Interviewer: The target is a DUF1643 domain-containing protein, with this sequence: MQPVTARTAEISSCGRYRYRLTREWSAELPPATFVMLNPSTADGDQDDATVRKCIRYARSWGCGSLVVVNLYAWRATSPRDLPADENLRVGPDGDAWLSQAALDALDADGPLVAAWGTHGTEQRVADVLTLPGMSRLSALAVTRDGHPGHPLYLRSGARPADWSPRGVR

The starting design is an 83-residue minibinder: QTLLEAKAELAKKDPPRNRVTIRELNPQATEDDDGGDGFGGEDDPNVVTTVTLIPVDGSPPQTYTVSRRELRELMALLARLAQ

Backbone model:
């Protein structure tokens, strides 16, 4: 198993937002791009486990890097700590980073995976689905209510499948 | 280029002027890595850590090579600015 050779983070100068996180191990293989809920602010065990799980998925799919972007760029340890104001959660550059990641995934023919769990609002999900490249979103699993499952709670052999939040049933 | 220069740039009175890119090469414990912002483990001579400030106005980026200890100090500054 090839080790990670580079990692990056894109953070706002005010410190409040993390727009993108990457882990790279093979430049010759496409990225695996995950759209999650929000970034953590601390060394939370659950956040560490999430990125590790996503790296395992990406490797198993034949990808050479992990790219994480979020519905909300606001850095918080728990979804309960996100501010109530949706614009504040998203961040001023949040949509631009989401769209760039989706277009990069399309250009590289890498999977683009919805994985934000149950805490994304209907309006935010609808807005994100209008962004360039996001019509190509897939999911590893979908809950009974149509939400894309969070990676920590899914089987290790899961693979991306076509997904539409409005046509999930 | 040094951490002092990076901190001075971030502390200017218009903090939304820049985007901050953190990059580490050869980060060793990456399979068990912390998953979060995760930068700032023990110093390691084989690890190259850089911080790039990317001005909103399109001016050329400024890149600083820092130690992992210095990165932790920078992340603490960013956390204070976010309050």
């Amino acid at each position: 198993m090839q080790p990670v050779t580079a990692r990056t983070a894109e953070i706002s100068s005010c410190g409040r937002y993390r727009y993108r996180l990457t882990r790279e191990w093979s430049a010759e293989l496409p990225p695996a791009t995950f759209v999650m809920l929000n970034p953590s602010t601390a060394d939370g065990d659950q956040d560490d486990a999430t990125v590790r799980k996503c790296i395992r998925y990406a490797r198993s799919w034949g990808c050479g890097s992990l790219v994480v972007v979020n519905l909300y760029a606001w850095r918080a340890t728990s979804p309960r700590d996100l501010p109530a104001d949706e614009n504040l959660r998203v961040g001023p550059d949040g949509d631009a980073w989401l769209s760039q990641a989706a277009l990069d995934a399309l250009d590289a023919d890498g999977p683009l995976v919805a994985a934000w769990g149950t805490h994304g609002t209907e309006q935010r999900v609808a807005d994100v689905l209008t962004l360039p490249g996001m019509s190509r979103l897939s999911a590893l699993a979908v809950t009974r209510d149509g939400h894309p499952g969070h990676p920590l709670y899914l089987r290790s052999g899961a693979r991306p499948a076509d997904w539409s939040p409005r046509g999930v049933r | 280029q040094t951490l002092l220069e990076a901190k001075a740039e971030l502390a200017k009175k218009d903090p939304p002027r820049n985007r901050v890119t953190i990059r580490e090469l050869n980060p060793q414990a990456t399979e068990d890595d912390d998953g979060g912002d995760g930068f700032g483990g023990e110093d390691d001579p084989n690890v190259v850590t850089t911080v790039t400030l990317i001005p909103v106005d399109g001016s050329p980026p400024q890149t600083y090579t820092v130690s992992r200890r210095e990165l932790r100090e920078l992340m603490a500054l960013l956390a204070r600015l976010a309050q």

Where do they meet?

Designer: The structures and outcomes here are all computed, with effects judged at the predicted interface rather than measured. The binder's first strand runs antiparallel to a strand near the target's N-terminus. Binder N18, V20, I22, E24 and N26 make backbone hydrogen bonds with target S13, I11, A9, R7 and T5, respectively.

The binder's second helix covers target I11 and the loop from S13 to R16. A long binder loop, rich in glycine and acidic residues, reaches target R7, R18, R23 and R75. This design is the current lead as we begin.

Interviewer: The first step is E31D, in that long loop. What happens?

Designer: It is predicted to be neutral. Binder E31 only grazes target M1 and R52, whereas the shorter aspartate rests against I55 and forms a salt bridge with R59. That brings no overall gain, perhaps because an exposed charge pair on a flexible loop is worth little. The current lead keeps E31.

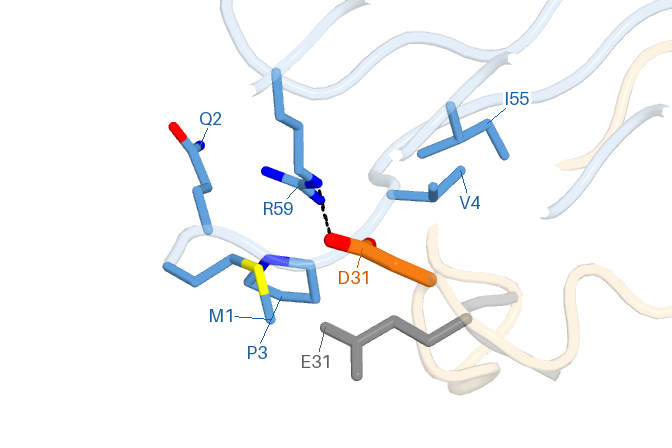
E31D is shown near target M1, I55 and R59, with the old side chain in gray, the new one in orange and target residues in blue. Throughout, dashed lines are the polar contacts of just the one model drawn; the text goes by what most predictions agree on, which may be fewer bonds.

Interviewer: What about removing the charge with E31A?

Designer: Predicted binding is about the same, so the mutation is left behind. Alanine makes no lasting contact with the target, which suggests that glutamate's faint contacts contribute little.

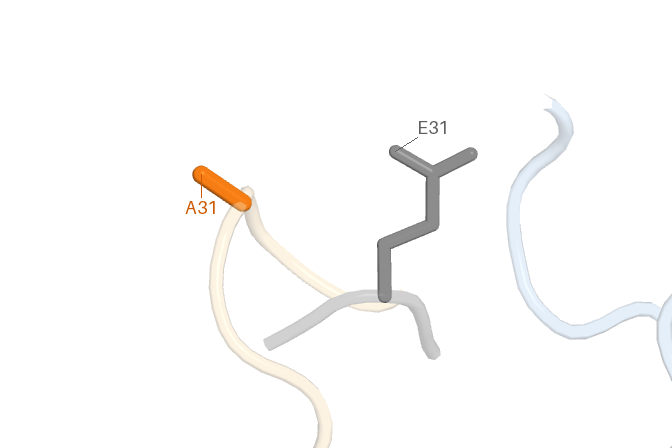
E31A is shown with the old binder laid onto the new pose and no target residue near enough to draw.

Interviewer: How does R19Y fare, on the first strand?

Designer: It is predicted to be neutral, and R19 stays. The binder's arginine forms a salt bridge with target E10 and lies against W97. Tyrosine gives up the bridge but touches both W97 and the target's own Y19. Nearby, binder N18 loses a hydrogen bond to target S13, and V20 loses its packing there. The aromatic contact may offset these losses.

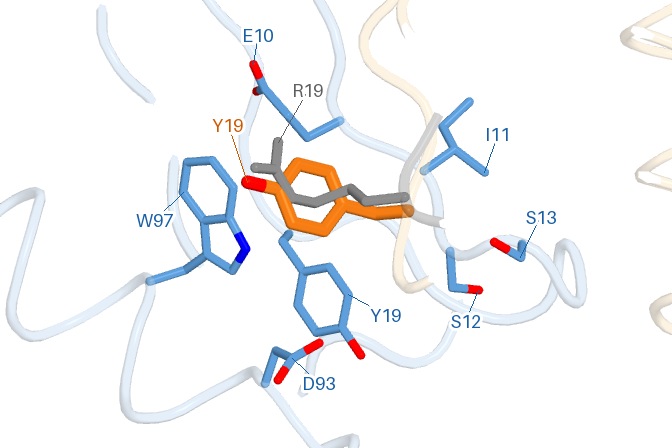
Binder R19Y is shown with target E10, S13, Y19 and W97.

Interviewer: And E31Q, back in the loop?

Designer: Predicted binding is essentially unchanged, and the current lead stands. Glutamine keeps glutamate's length without its charge and finds no stable partner on the target. With three replacements all neutral, this position seems to matter little to the interface.

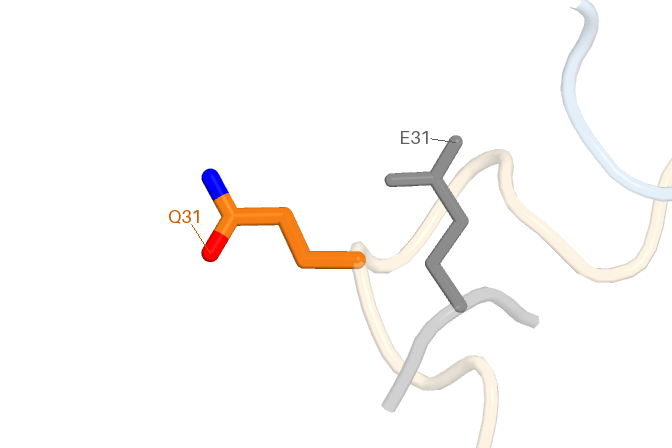
E31Q is shown with the old binder superposed on the new pose and no target residue within drawing range.

Interviewer: What does A82H do at the end of the second helix?

Designer: This mutation is predicted to be neutral and is not kept. Binder A82 packs against target G15 and R16, with backbone hydrogen bonds to C14 and R16. Histidine retains the bond to R16 and leans on C14, but the other contacts go, as does binder V20's contact with target S13. The helix end apparently has room for a ring without profiting from it.

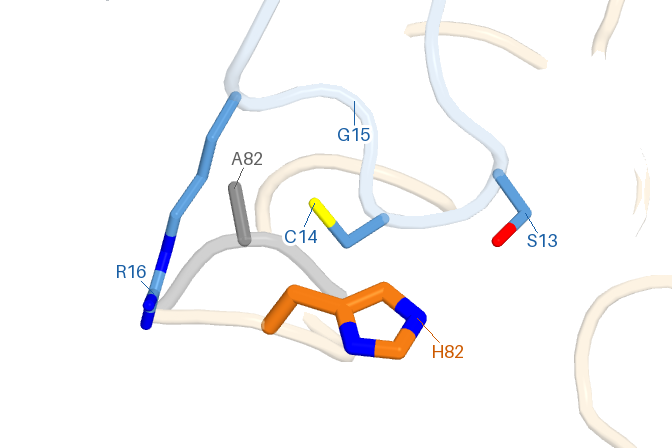
A82H is shown beside target C14, G15 and R16.

Interviewer: The next step is D37T, in the long loop.

Designer: Predicted binding stays level, so D37 remains. The aspartate forms salt bridges with target R18 and R75. Threonine loses both, instead touching target D47 and making a backbone hydrogen bond to D48, while binder D34 gains contact with target V4. The loop seems able to trade one set of partners for another.

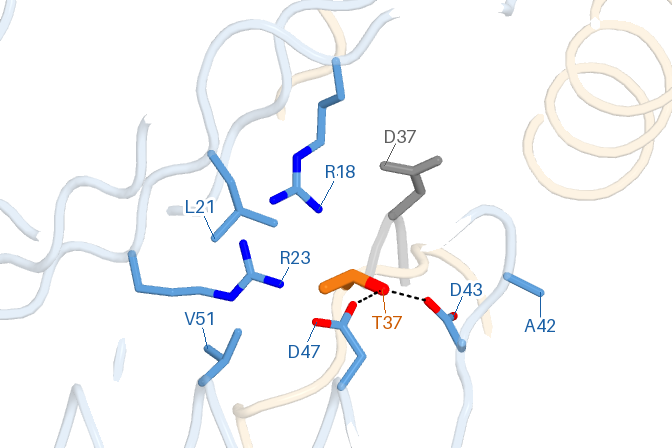
D37T is shown among target R18, R23, D47 and V51.

Interviewer: What about Q62R, on the third strand?

Designer: It is predicted to be neutral and is not carried forward. Neither glutamine nor arginine makes sustained contact with the target, so the added positive charge has no evident partner there.

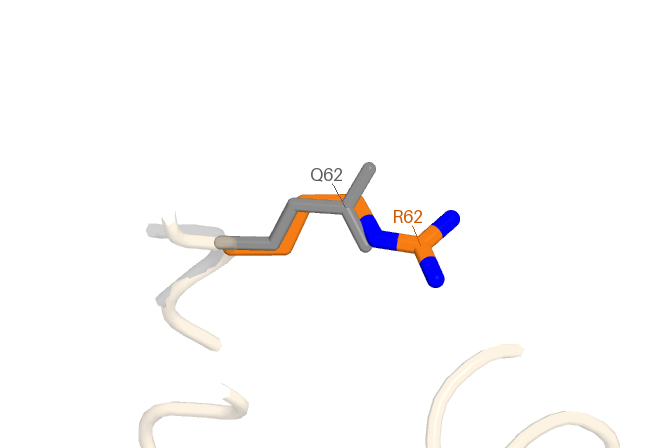
Q62R is shown with no target residue close enough to draw.

Interviewer: And N18A, at the start of the first strand?

Designer: Predicted binding is stronger, and this design becomes the current lead. Asparagine and alanine make the same hydrogen bonds to target S13 through the backbone, so the contacts do not explain the gain. One possibility is that the amide side chain is unnecessary, and a small methyl group lets the strand settle without having to accommodate a polar group.

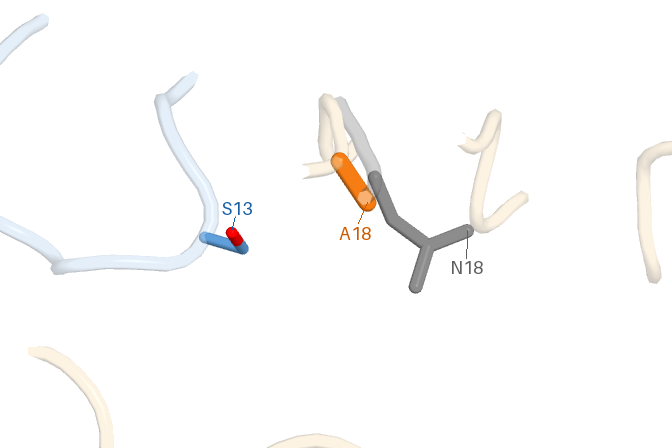
N18A is shown next to target S13.

Interviewer: With A18 in place, what does L78Q do in the second helix?

Designer: It is predicted to be strongly deleterious and is discarded. Binder L78 packs against target G15. Glutamine keeps that contact and even adds a hydrogen bond to the backbone of target S12. However, binder L10 and V20 both lose contact with target S13, and binder R17 loses target P92.

I infer that leucine helps hold a nonpolar surface together around this target loop. A polar amide must shed water to sit there, and a new hydrogen bond need not repay that cost.

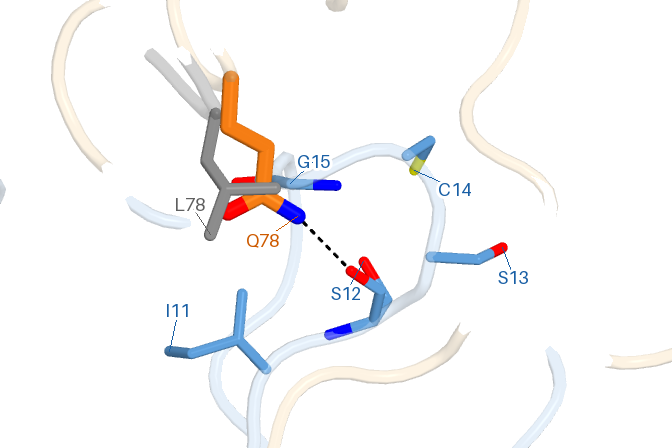
L78Q is shown with target S12, S13 and G15.

Interviewer: How about E24F, on the first strand?

Designer: The mutation is predicted to be neutral, and E24 stays. Glutamate pairs with target R7 through both a backbone hydrogen bond and a salt bridge. Phenylalanine keeps the backbone bond and packs against the arginine, a common partner for aromatic rings. Binder P27 loses target V4, T5 and R7, while binder A29 gains target P3 and L78 gains S13. The salt bridge appears replaceable.

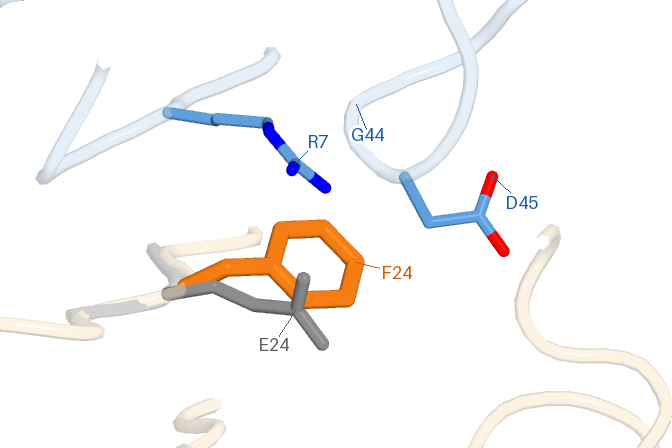
E24F is shown with target R7, G44 and D45.

Interviewer: And E24D at the same position?

Designer: Predicted binding is much weaker, so the current lead is unchanged. Where glutamate has its backbone bond and salt bridge to target R7, the aspartate design yields no reliable pose, and its contacts cannot be interpreted. Losing the salt bridge alone is an unlikely cause, since phenylalanine manages without it. Aspartate is short and poorly suited to strands, so it may unsettle the pairing, though that is tentative.

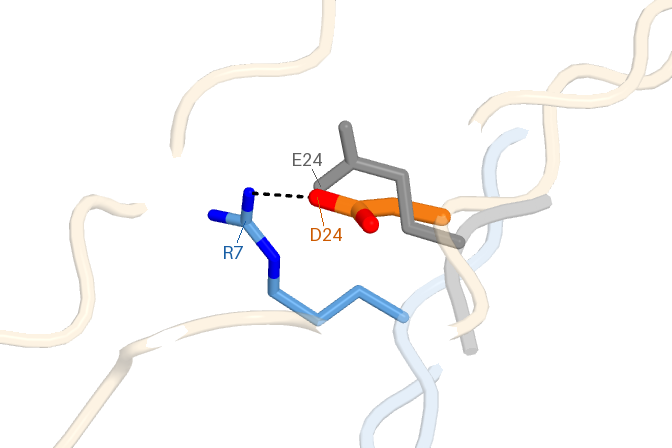
E24D is shown with target R7.

Interviewer: What happens with I22K, in the middle of that strand?

Designer: It is predicted to be neutral, but with a different pose, and it is not adopted. Binder I22 makes a backbone hydrogen bond with target A9, whereas lysine has no persistent target contact. Because the binder sits differently, this does not show that lysine fits the original arrangement.

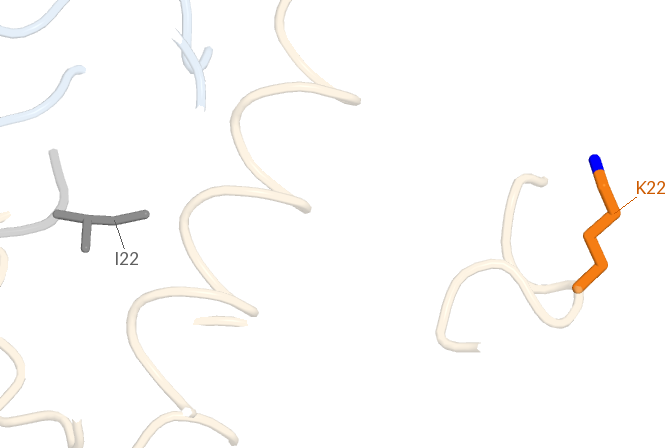
I22K is shown with the old binder laid onto the new pose and no target residue near enough to appear.

Interviewer: What does G35N do in the long loop?

Designer: Predicted binding hardly changes, and G35 is retained. Glycine brushes target R23, D48 and V51, while asparagine brushes A42 and D48. Both contacts are marginal, and asparagine can adopt many of the backbone shapes glycine favors, which may explain the tolerance.

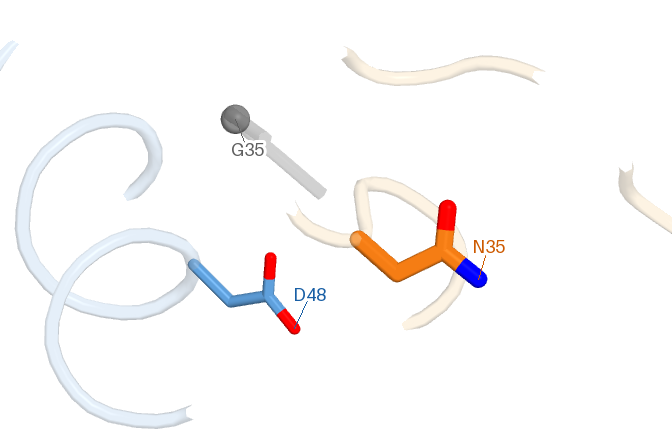
G35N is shown near target D48, with the old binder superposed on the new pose.

Interviewer: And V20I, on the first strand?

Designer: It is predicted to be beneficial and joins N18A in the current lead. Like valine, isoleucine makes a backbone hydrogen bond with target I11 and packs against S13. Elsewhere, binder L25 gains target A6 and A29 gains P3, while binder R17 loses target P92 and P27 loses V4 and T5.

These exchanges offer no clear explanation. Isoleucine keeps the branched shape that suits a strand, and its extra carbon may fill the space beside the target a little better.

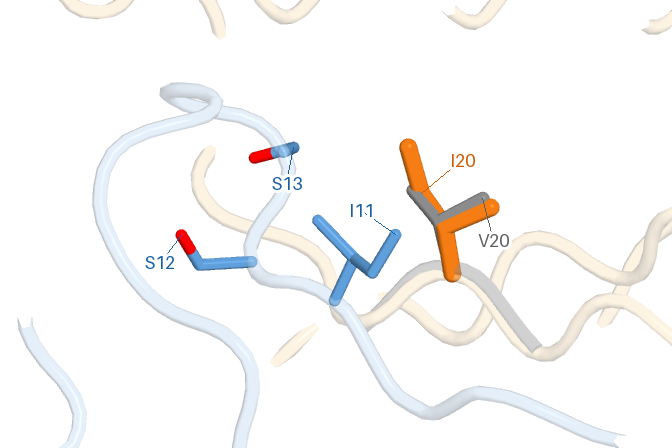
V20I is shown with target I11, S12 and S13.

Interviewer: On that background, how does A82S fare?

Designer: It is predicted to be neutral, so A82 stays. In the current lead the alanine packs against target G15, and serine does the same, with no new hydrogen bond from its hydroxyl. As with histidine, the helix end seems to accept a polar side chain.

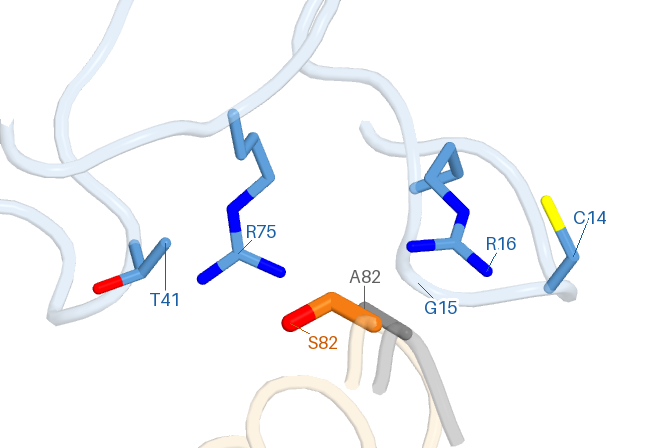
A82S is shown with target C14, G15 and R16.

Interviewer: What about T30S, in the long loop?

Designer: Predicted binding is comparable, and the mutation is set aside. Threonine just skims target P3, and serine has no regular contact. Binder P27 regains target V4, T5 and R7, while binder L25 and A29 lose target A6 and P3. These look like interchangeable ways to hold the target's N-terminus.

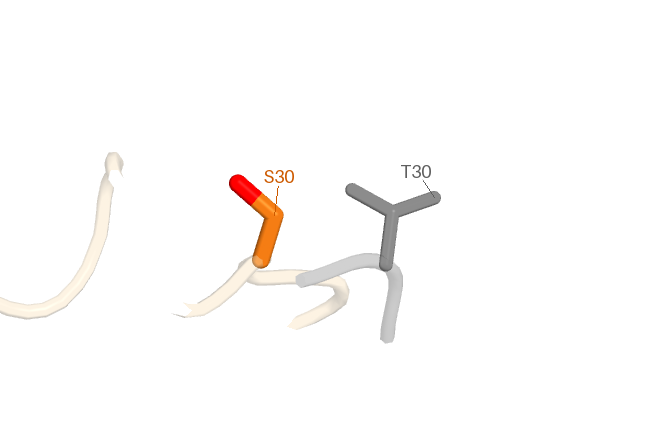
T30S is shown with the old binder laid onto the new pose and no target residue in drawing range.

Interviewer: And D33N, further along the loop?

Designer: It is predicted to be neutral, and D33 is kept. The aspartate forms a salt bridge with target R7, which the uncharged asparagine only grazes. The same exchange seen with T30S follows, with binder P27 gaining contacts as L25 and A29 lose theirs. This bridge seems dispensable, perhaps because R7 has other binder partners.

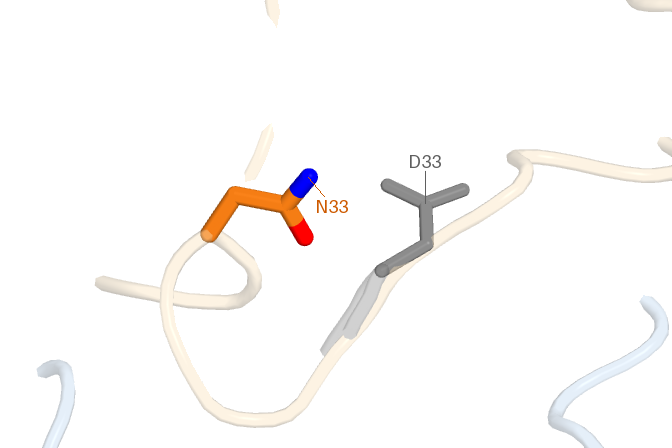
D33N is shown with the old binder superposed on the new pose and no target residue close enough to draw.

Interviewer: Which design comes out best overall?

Designer: The one carrying N18A and V20I. Its predicted binding is much stronger than the starting design's, and its interface is modelled with confidence. Its sequence is: QTLLEAKAELAKKDPPRARITIRELNPQATEDDDGGDGFGGEDDPNVVTTVTLIPVDGSPPQTYTVSRRELRELMALLARLAQ

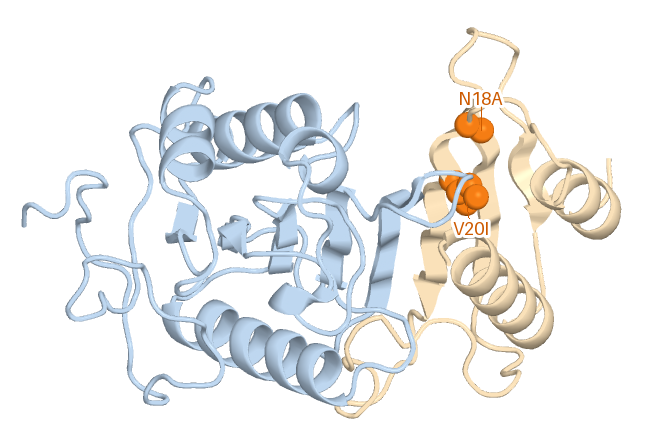
The whole final complex is shown with the target in pale blue, the binder in pale orange and the side chains that differ from the start as orange spheres.

Interviewer: So what does this target want from a binder?

Designer: The predictions favor a strand, binder positions 18 to 26, paired backbone to backbone with target S13 to T5. Around the target's S13 loop they favor nonpolar side chains: small alanine at binder 18, branched isoleucine at 20 and leucine at 78. Binder L10, M75 and F39 add packing against target S13, I11 and R7 to A9, respectively, though none is tested by mutation.

Facing target R7, binder position 24 accepts glutamate or phenylalanine, and facing W97, position 19 accepts arginine or tyrosine. The loop positions tried and position 82 are tolerant, and gaining or losing a salt bridge in the loop makes little predicted difference. The predictions argue against glutamine at 78 and aspartate at 24, and suggest caution with lysine at 22, which changes the pose.